A minibinder on an ABC-type transport auxiliary lipoprotein domain

The starting design, a 70-residue minibinder, lays its third strand alongside a strand of the target, an ABC-type transport auxiliary lipoprotein component domain-containing protein from a Planctomycetota bacterium. Every structure and binding effect described here is computed, not measured.

Target sequence: MRSSVILGFLLVGCVGDLVPPPAPAVHWFSLDRTRVVQSVSARPSKVSLHLESVEAARHLSDRLVRRISDVEFTVHEDTHWVEAPVRVLERSLRRALFEERGLVSDFLGDDLVLTCELVSLEEDRRSAPVARVVLHLELSSQFRLIRSKTITKTVTITSPMIGATALAMAQALELAVDSAAEWVAP

Starting binder: GKKIRKFSTGLYVEEDGKATPIKDPKFLEEVIEIIKKEFKYDEKKKLYYYYENGIPLLALDENFKAVPVN

Modelled complex:
């Protein structure tokens, strides 16, 4: 009886030691500003445009990325984007170009063709923390490059909460899309 | 040049591709002009509202700091 009680006490202690702590909460963030936005007729444009592709120069999948140096990144393991960043970028560009600025969407590409590359979407910690978005744009006609532009937008991160980082990254993307659309259709 | 940006979290100044929250927005003439032109004051709530298509997107207190829209 005494050995069984002692063993029972030890087993209770061991069971307590074998129970791992709860896993940290996993957070899902949206890059898409999820407001109900009615289409606003801008002045109609006579310019036809084909948005051919929106690609990522680096595969970022559904993770939030932190830049530590010019060459080193970490991934926020407890956070995810609810949707791939390139999908949000493409949808936002289409809205800014065709709905807001009134360009005519031309899937054949008979006039202008735009390509967009998401070069960076990151929390940049090399100095004061900022969200950083870099887009590279190329505008072509009849298989000839007309012009290109690299757009960089940053938004200051003012809170240590990871939600503040995600929000700043969404804000930087919004600024980059606005700048891209203005560059295409001033 | 400088551009004032309206985000749901408040007013930012964008300069050279970098947006930074405005610390004391009530002391900037550019902000005062935007508030006068583009915001509507609700006397019951004592808040300034920015609307797009009838939808409130940003609410500011009397110091022009963001508060929840609802």
């Amino acid at each position: 009886m005494r050995s069984s009680v002692i063993l029972g006490f030890l087993l209770v202690g061991c069971v307590g030691d074998l129970v791992p702590p709860p896993a940290p909460a996993v957070h899902w963030f949206s890059l898409d500003r999820t407001r109900v936005v009615q289409s606003v007729s801008a002045r109609p444009s006579k310019v036809s445009l084909h948005l051919e592709s929106v690609e990522a120069a680096r595969h970022l999948s559904d993770r939030l990325v932190r830049r530590i140096s010019d060459v080193e990144f970490t991934v926020h393991e407890d956070t995810h984007w609810v949707e791939a960043p390139v999908r949000v970028l493409e949808r936002s560009l289409r809205r800014a170009l065709f709905e807001e600025r009134g360009l005519v969407s031309d899937f054949l590409g008979d006039d202008l063709v735009l390509t967009c590359e998401l070069v960076s979407l990151e929390e940049d910690r090399r100095s004061a923390p900022v969200a950083r978005v870099v887009l590279h744009l190329e505008l072509s006609s009849q298989f000839r490059l007309i012009r290109s532009k690299t757009i960089t937008k940053t938004v200051t991160i003012t809170s240590p909460m990871i939600g503040a980082t995600a929000l700043a990254m969404a804000q930087a993307l919004e600024l980059a899309v606005d700048s891209a659309a203005e560059w295409v259709a001033p | 040049g400088k551009k004032i940006r309206k985000f749901s979290t408040g007013l930012y100044v964008e300069e050279d591709g970098k947006a930074t929250p405005i610390k004391d927005p009530k002391f900037l003439e550019e902000v005062i002009e935007i508030i006068k032109k583009e915001f509507k004051y609700d006397e019951k709530k004592k808040l300034y509202y920015y609307y797009e298509n009838g939808i409130p997107l940003l609410a500011l207190d009397e110091n022009f700091k963001a508060v929840p829209v609802n």

The binder's Gly17 and Ala19 pair backbone to backbone with the target's Thr154, and Ala19 also with Thr156. Its Phe7 rests against Gln171 and Leu175 on a target helix, while its Ile55 and Leu57 meet a target loop at Val36 and Arg35. Salt bridges join the binder's Arg5 and Glu14 to the target's Asp178 and Lys153, respectively. Each mutant is made from the best design so far, the baseline, and compared with it.

The first mutant, lysine 18 to arginine with threonine 20 to valine, is flagged as probably far looser than the baseline. Lys18 only grazes the target, but Thr20 hydrogen-bonds to the target's Thr156. Valine has threonine's shape without its hydroxyl, which may be why the mutant has no reliable placement.

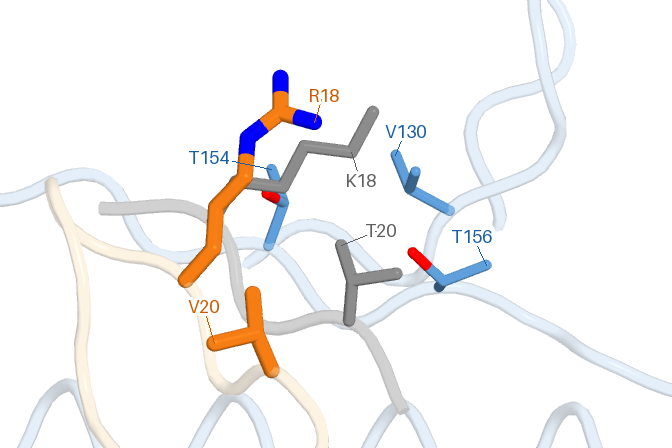
Lysine 18 to arginine and threonine 20 to valine near the target's Val130, Thr154 and Thr156, with old side chains gray, new ones orange and target residues blue. These views use one predicted model apiece and draw its polar contacts as dashes; a bond that most other predictions lack is treated as absent in the text.

With alanine 19 to glycine and leucine 58 to isoleucine, the binder is likely much poorer, and its position becomes uncertain. Leu58 has no steady target contact, whereas Ala19 pairs with the target strand. Glycine's flexibility could undermine that pairing.

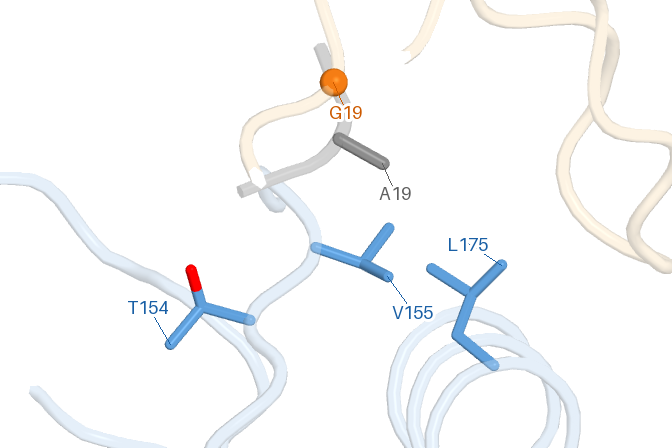
Alanine 19 to glycine, overlaid on the baseline pose, near the target's Thr154, Val155 and Leu175.

For lysine 18 to glutamine with isoleucine 55 to phenylalanine, the bottom line is poorer predicted binding. Gln18 skims the target as lysine does, and Phe55 still leans on the target's Val36. The contacts do not explain the loss.

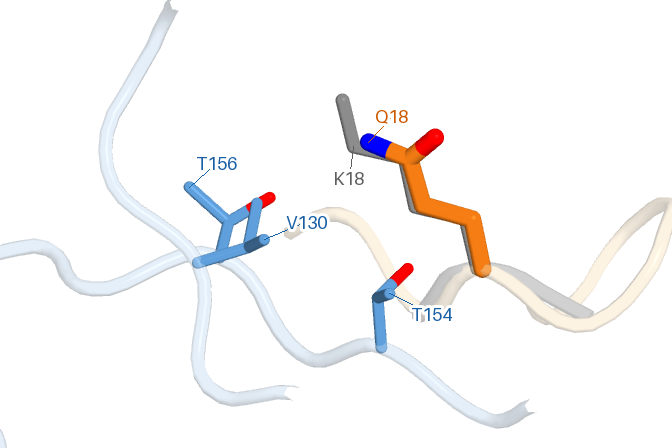
Lysine 18 to glutamine beside the target's Val130, Thr154 and Thr156.

Alanine 19 to methionine with isoleucine 55 to leucine registers as probably far looser, with no dependable pose. Methionine may be too long to sit where the strands meet, though leucine's different branching could also disturb the contact with the target's Val36.

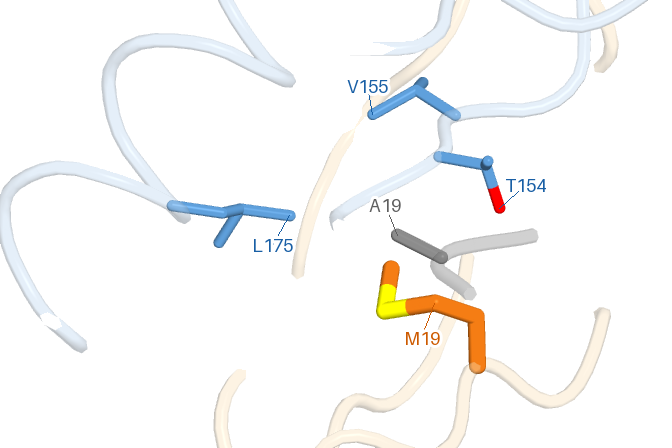
Alanine 19 to methionine, overlaid on the baseline pose, near the target's Thr154, Val155 and Leu175.

Arginine 5 to glutamate and glycine 17 to arginine likely make a much poorer binder, one that cannot be placed reliably. Glu5 would face the target's Asp178 with a like charge where there was a salt bridge, and Arg17 would bring positive charge near the target's Lys153. Either repulsion could contribute.

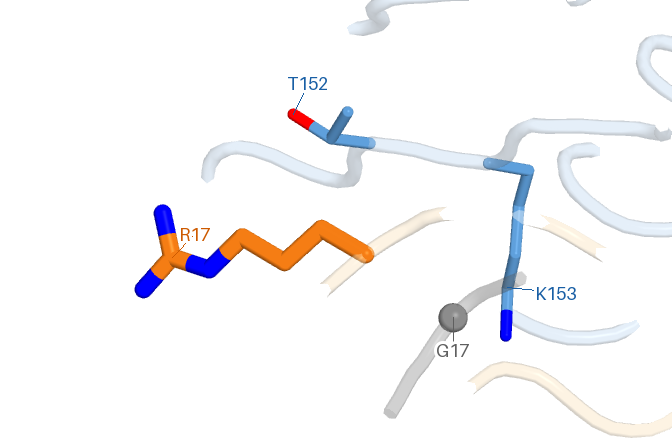
Glycine 17 to arginine, overlaid on the baseline pose, near the target's Thr152 and Lys153.

The verdict on glutamate 14 to asparagine with lysine 18 to leucine is far weaker predicted binding. No clear pose emerges. Neutral asparagine cannot keep the salt bridge to the target's Lys153, and leucine offers the nearby target threonines no polar partner.

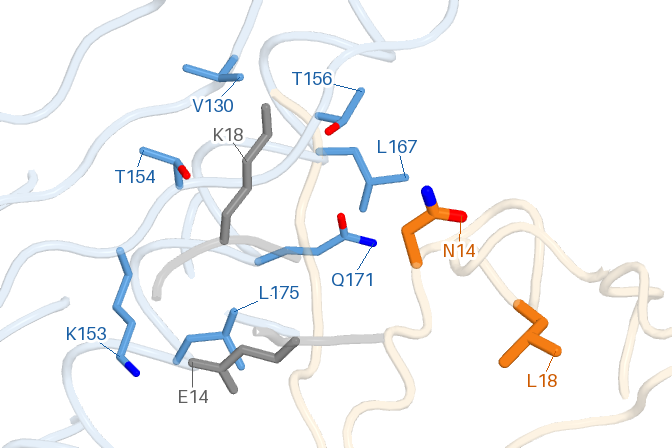
Glutamate 14 to asparagine and lysine 18 to leucine, overlaid on the baseline pose, near the target's Lys153, Thr154 and Thr156.

Glycine 17 to histidine with leucine 57 to glutamine is flagged as probably much looser, its docking unresolved. A ring may crowd the loop that bonds to the target's Thr154, while glutamine replaces a nonpolar contact against the target's Arg35 with a polar group.

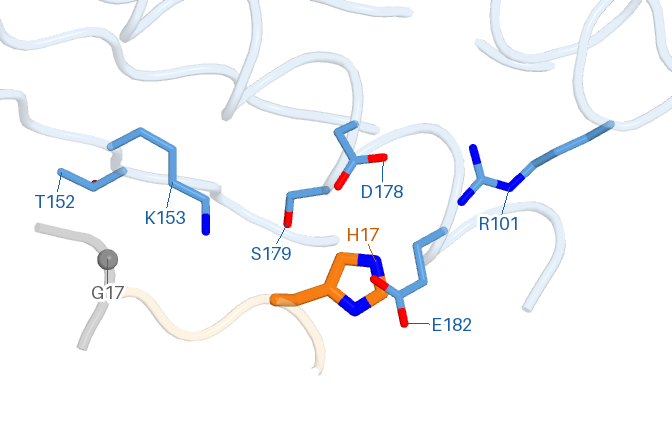
Glycine 17 to histidine, overlaid on the baseline pose, near the target's Thr152, Lys153 and Asp178.

Carrying phenylalanine 7 to tyrosine and alanine 19 to arginine, the binder is likely far poorer and has no settled position. Tyrosine adds a hydroxyl to the ring lying against the target's Gln171 and Leu175. Arginine puts a long, charged chain at the strand junction, plausibly the greater burden.

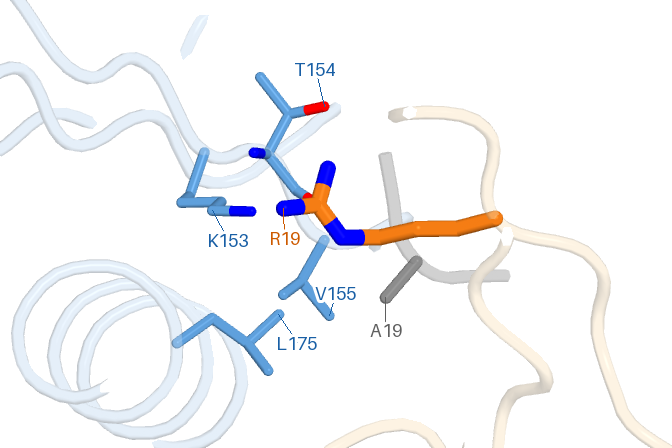
Alanine 19 to arginine, overlaid on the baseline pose, near the target's Lys153, Val155 and Leu175.

For glutamate 14 to glutamine with alanine 19 to proline, the prediction is much poorer binding, without a trustworthy pose. Glutamine drops the charge that pairs with the target's Lys153. Proline lacks the backbone amide hydrogen needed for full strand pairing, so both swaps are suspect.

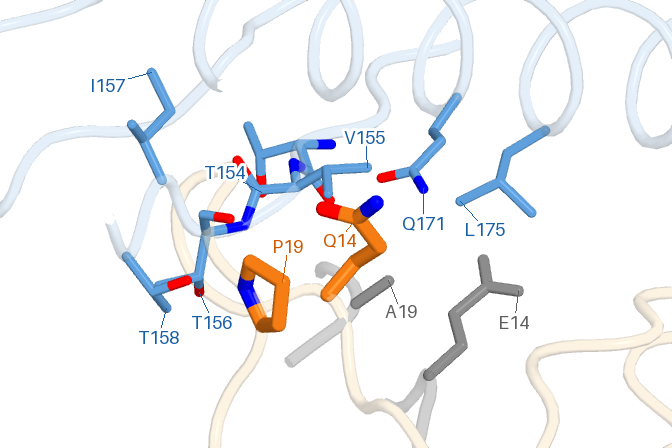
Alanine 19 to proline and glutamate 14 to glutamine, overlaid on the baseline pose, near the target's Thr154, Val155 and Thr156.

Serine 8 to glutamine with lysine 18 to serine comes out as probably far looser and cannot be positioned with confidence. Ser8 only brushes the target's Arg33 and Arg35, and Lys18 is similarly peripheral, so the old contacts offer little explanation.

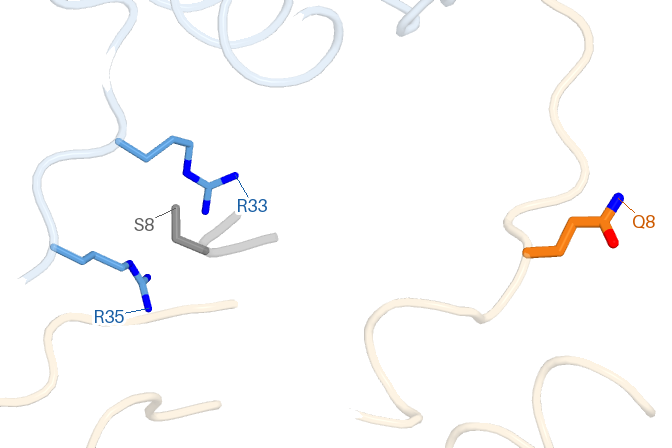
Serine 8 to glutamine, overlaid on the baseline pose, near the target's Arg33 and Arg35.

Alanine 19 to arginine and asparagine 53 to tyrosine likely give a much poorer binder. Asn53 sits against the target's Gln38, where a ring may fit badly. However, both mutants with Arg19 lack a reliable pose, which casts suspicion on the arginine.

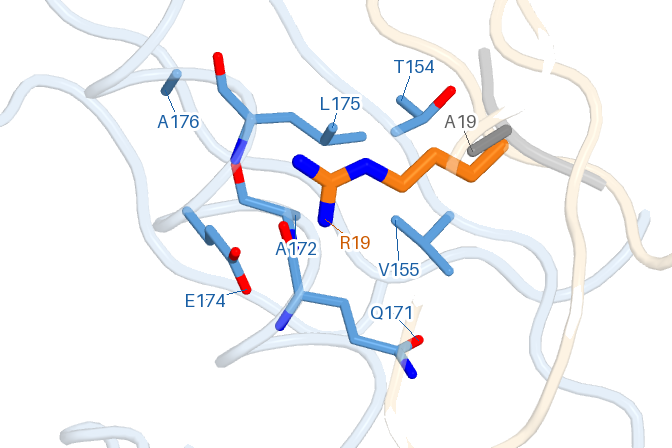
Alanine 19 to arginine, overlaid on the baseline pose, near the target's Val155, Gln171 and Leu175.

The bottom line on serine 8 to threonine with lysine 18 to glutamine is improved predicted binding. Thr8 gains a backbone hydrogen bond with the target's Thr34, perhaps because its branched side chain favors an extended backbone. Gln18 now hydrogen-bonds to the target's Thr154 and nestles against Thr154 and Thr156. The binder's Lys6, Tyr12 and Thr20 gain packing, while Ala19 loses a bond to Thr156 but keeps its backbone pairing. Gln18 made no such hydrogen bond alongside Phe55, so its value seems to depend on context. Both swaps enter the baseline.

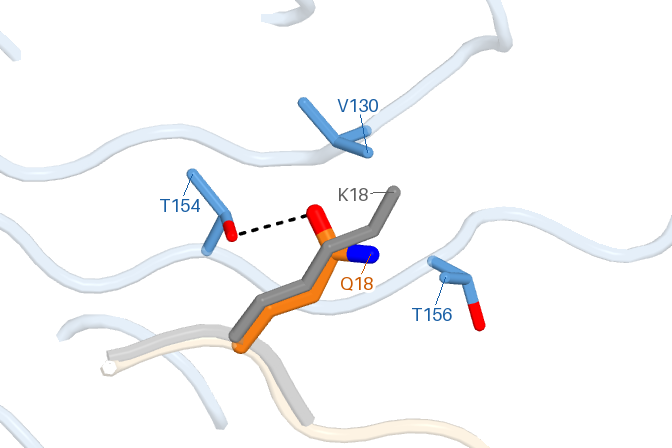
Lysine 18 to glutamine beside the target's Val130, Thr154 and Thr156.

Alanine 19 to glutamate with proline 21 to valine is flagged as probably far looser than this new baseline, and its placement is unclear. Glutamate brings bulk and charge to the strand junction, and valine removes the rigid ring that rests on the target's Thr158.

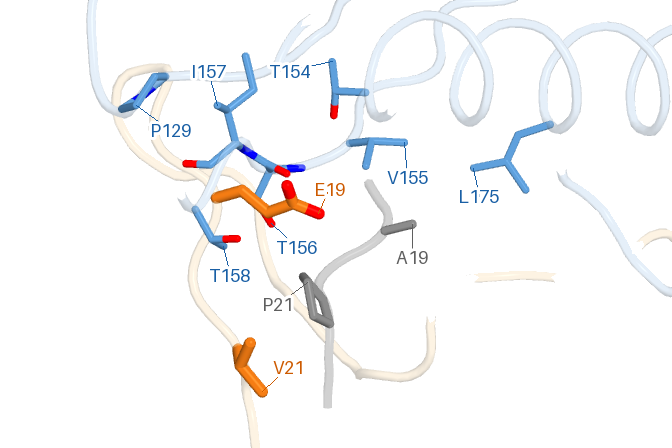
Alanine 19 to glutamate and proline 21 to valine, overlaid on the baseline pose, near the target's Val155, Thr156 and Thr158.

With glutamate 14 to aspartate and proline 21 to leucine, the binder is likely much poorer, with no convincing pose. Aspartate keeps the charge but may fall short of the target's Lys153. Leucine, like valine, gives up proline's rigidity beside the target's Thr158.

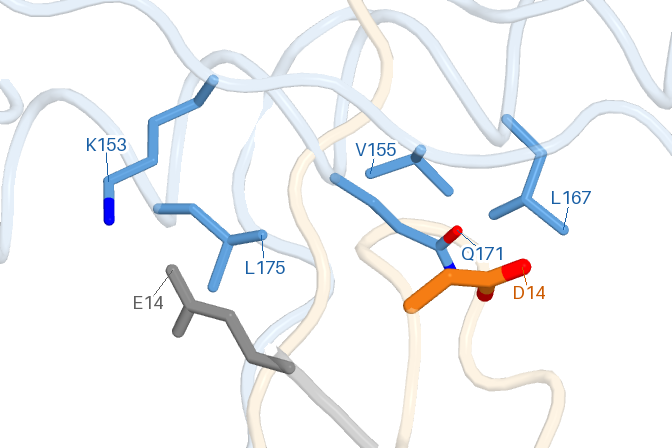
Glutamate 14 to aspartate, overlaid on the baseline pose, near the target's Lys153 and Val155.

The verdict on alanine 19 to serine with glutamate 52 to glutamine is far weaker predicted binding and an uncertain position. Glu52 scarcely reaches the target's Val37, so suspicion falls on position 19, where even a small hydroxyl may be unwelcome.

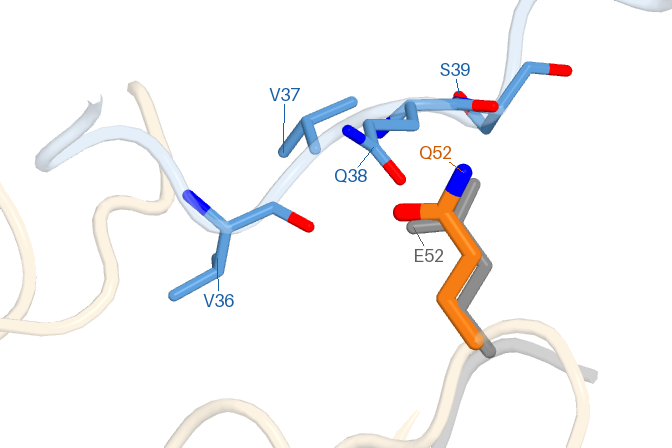
Glutamate 52 to glutamine, overlaid on the baseline pose, near the target's Val36, Val37 and Gln38.

Tyrosine 50 to leucine with leucine 57 to valine registers as probably tighter than the baseline. Both old side chains lie against the target's Val36 at this stage, and both smaller replacements meet Val37 instead. The binder's Lys6 now pairs its backbone with Val37, Thr8 moves its backbone bond from Thr34 to Arg35, and Phe7 takes up Val36. Lys6 lets go of Val36, and the binder's Thr9 of the target's Leu167. Trimming bulk apparently lets the target loop settle along the binder in a new register. Both swaps are carried forward.

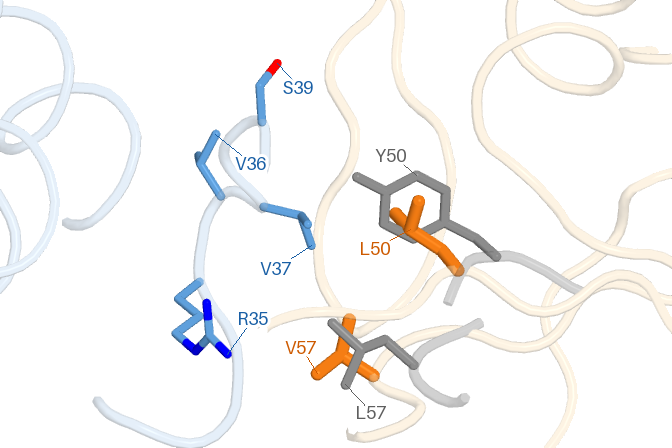
Leucine 57 to valine and tyrosine 50 to leucine beside the target's Arg35, Val36 and Val37.

Threonine 9 to serine and glycine 17 to aspartate likely make a far poorer binder, without a dependable pose. Thr9 hydrogen-bonds to the target's Thr34 and Gln171 and sits snugly against Thr34. Serine lacks the methyl group that may steady this link, while aspartate restricts a loop that bonds to the target's Thr154.

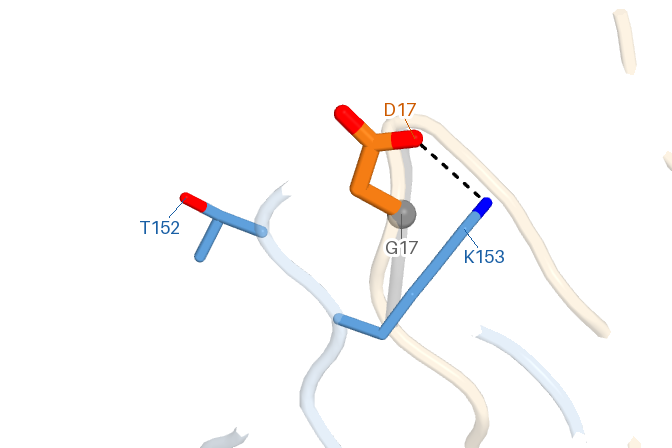
Glycine 17 to aspartate near the target's Thr152 and Lys153.

For glycine 17 to aspartate with lysine 23 to threonine, the bottom line is poorer predicted binding. Asp17 keeps the backbone bond to the target's Thr154 and adds a salt bridge to Lys153, and position 23 stays out of steady contact. Yet the binder's Thr8 loses a hydrogen bond to the target's Arg35 backbone and Thr9 its packing against Thr34, which may outweigh the new bridge. Because Asp17 can be accommodated here, Ser9 looks more suspect in the preceding mutant.

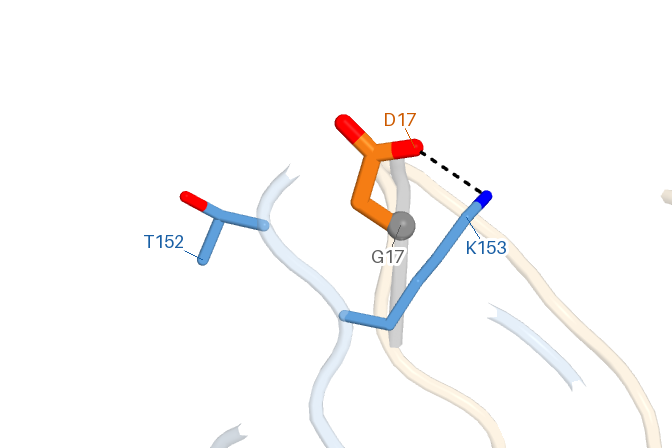
Glycine 17 to aspartate beside the target's Thr152 and Lys153.

The best design combines serine 8 to threonine, lysine 18 to glutamine, tyrosine 50 to leucine and leucine 57 to valine. It is predicted to bind far better than the starting design, with a confidently modelled interface.

Final binder: GKKIRKFTTGLYVEEDGQATPIKDPKFLEEVIEIIKKEFKYDEKKKLYYLYENGIPVLALDENFKAVPVN

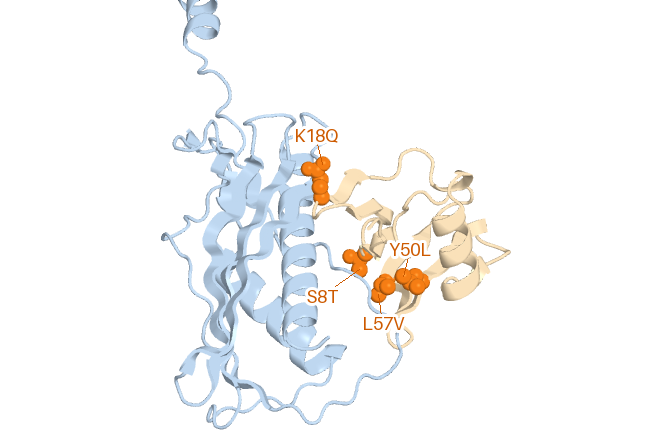
The final complex, with the target pale blue, the binder pale orange and side chains that differ from the start as orange spheres.

The predictions favor a binder that pairs its backbone with both the target's Thr154 to Thr156 strand and its Arg35 to Val37 loop. Along the strand, they favor glycine at binder position 17, a hydrogen-bonding glutamine at 18, alanine at 19, threonine at 20 and proline at 21. Along the loop, they favor threonines at 8 and 9 and modest aliphatic side chains at 50 and 57 against the target's Val37. The binder's Phe7 and Tyr12 cover the target helix around Gln171, while Arg5 and Glu14 complement the target's Asp178 and Lys153.

Since the swaps all come in pairs, individual preferences remain inferences. The clearest is to leave Ala19 alone, as every mutant replacing it fares far worse in prediction. The predictions also discourage bulk at 17, reversing the charge at 5, neutralizing or shortening Glu14, and replacing Pro21.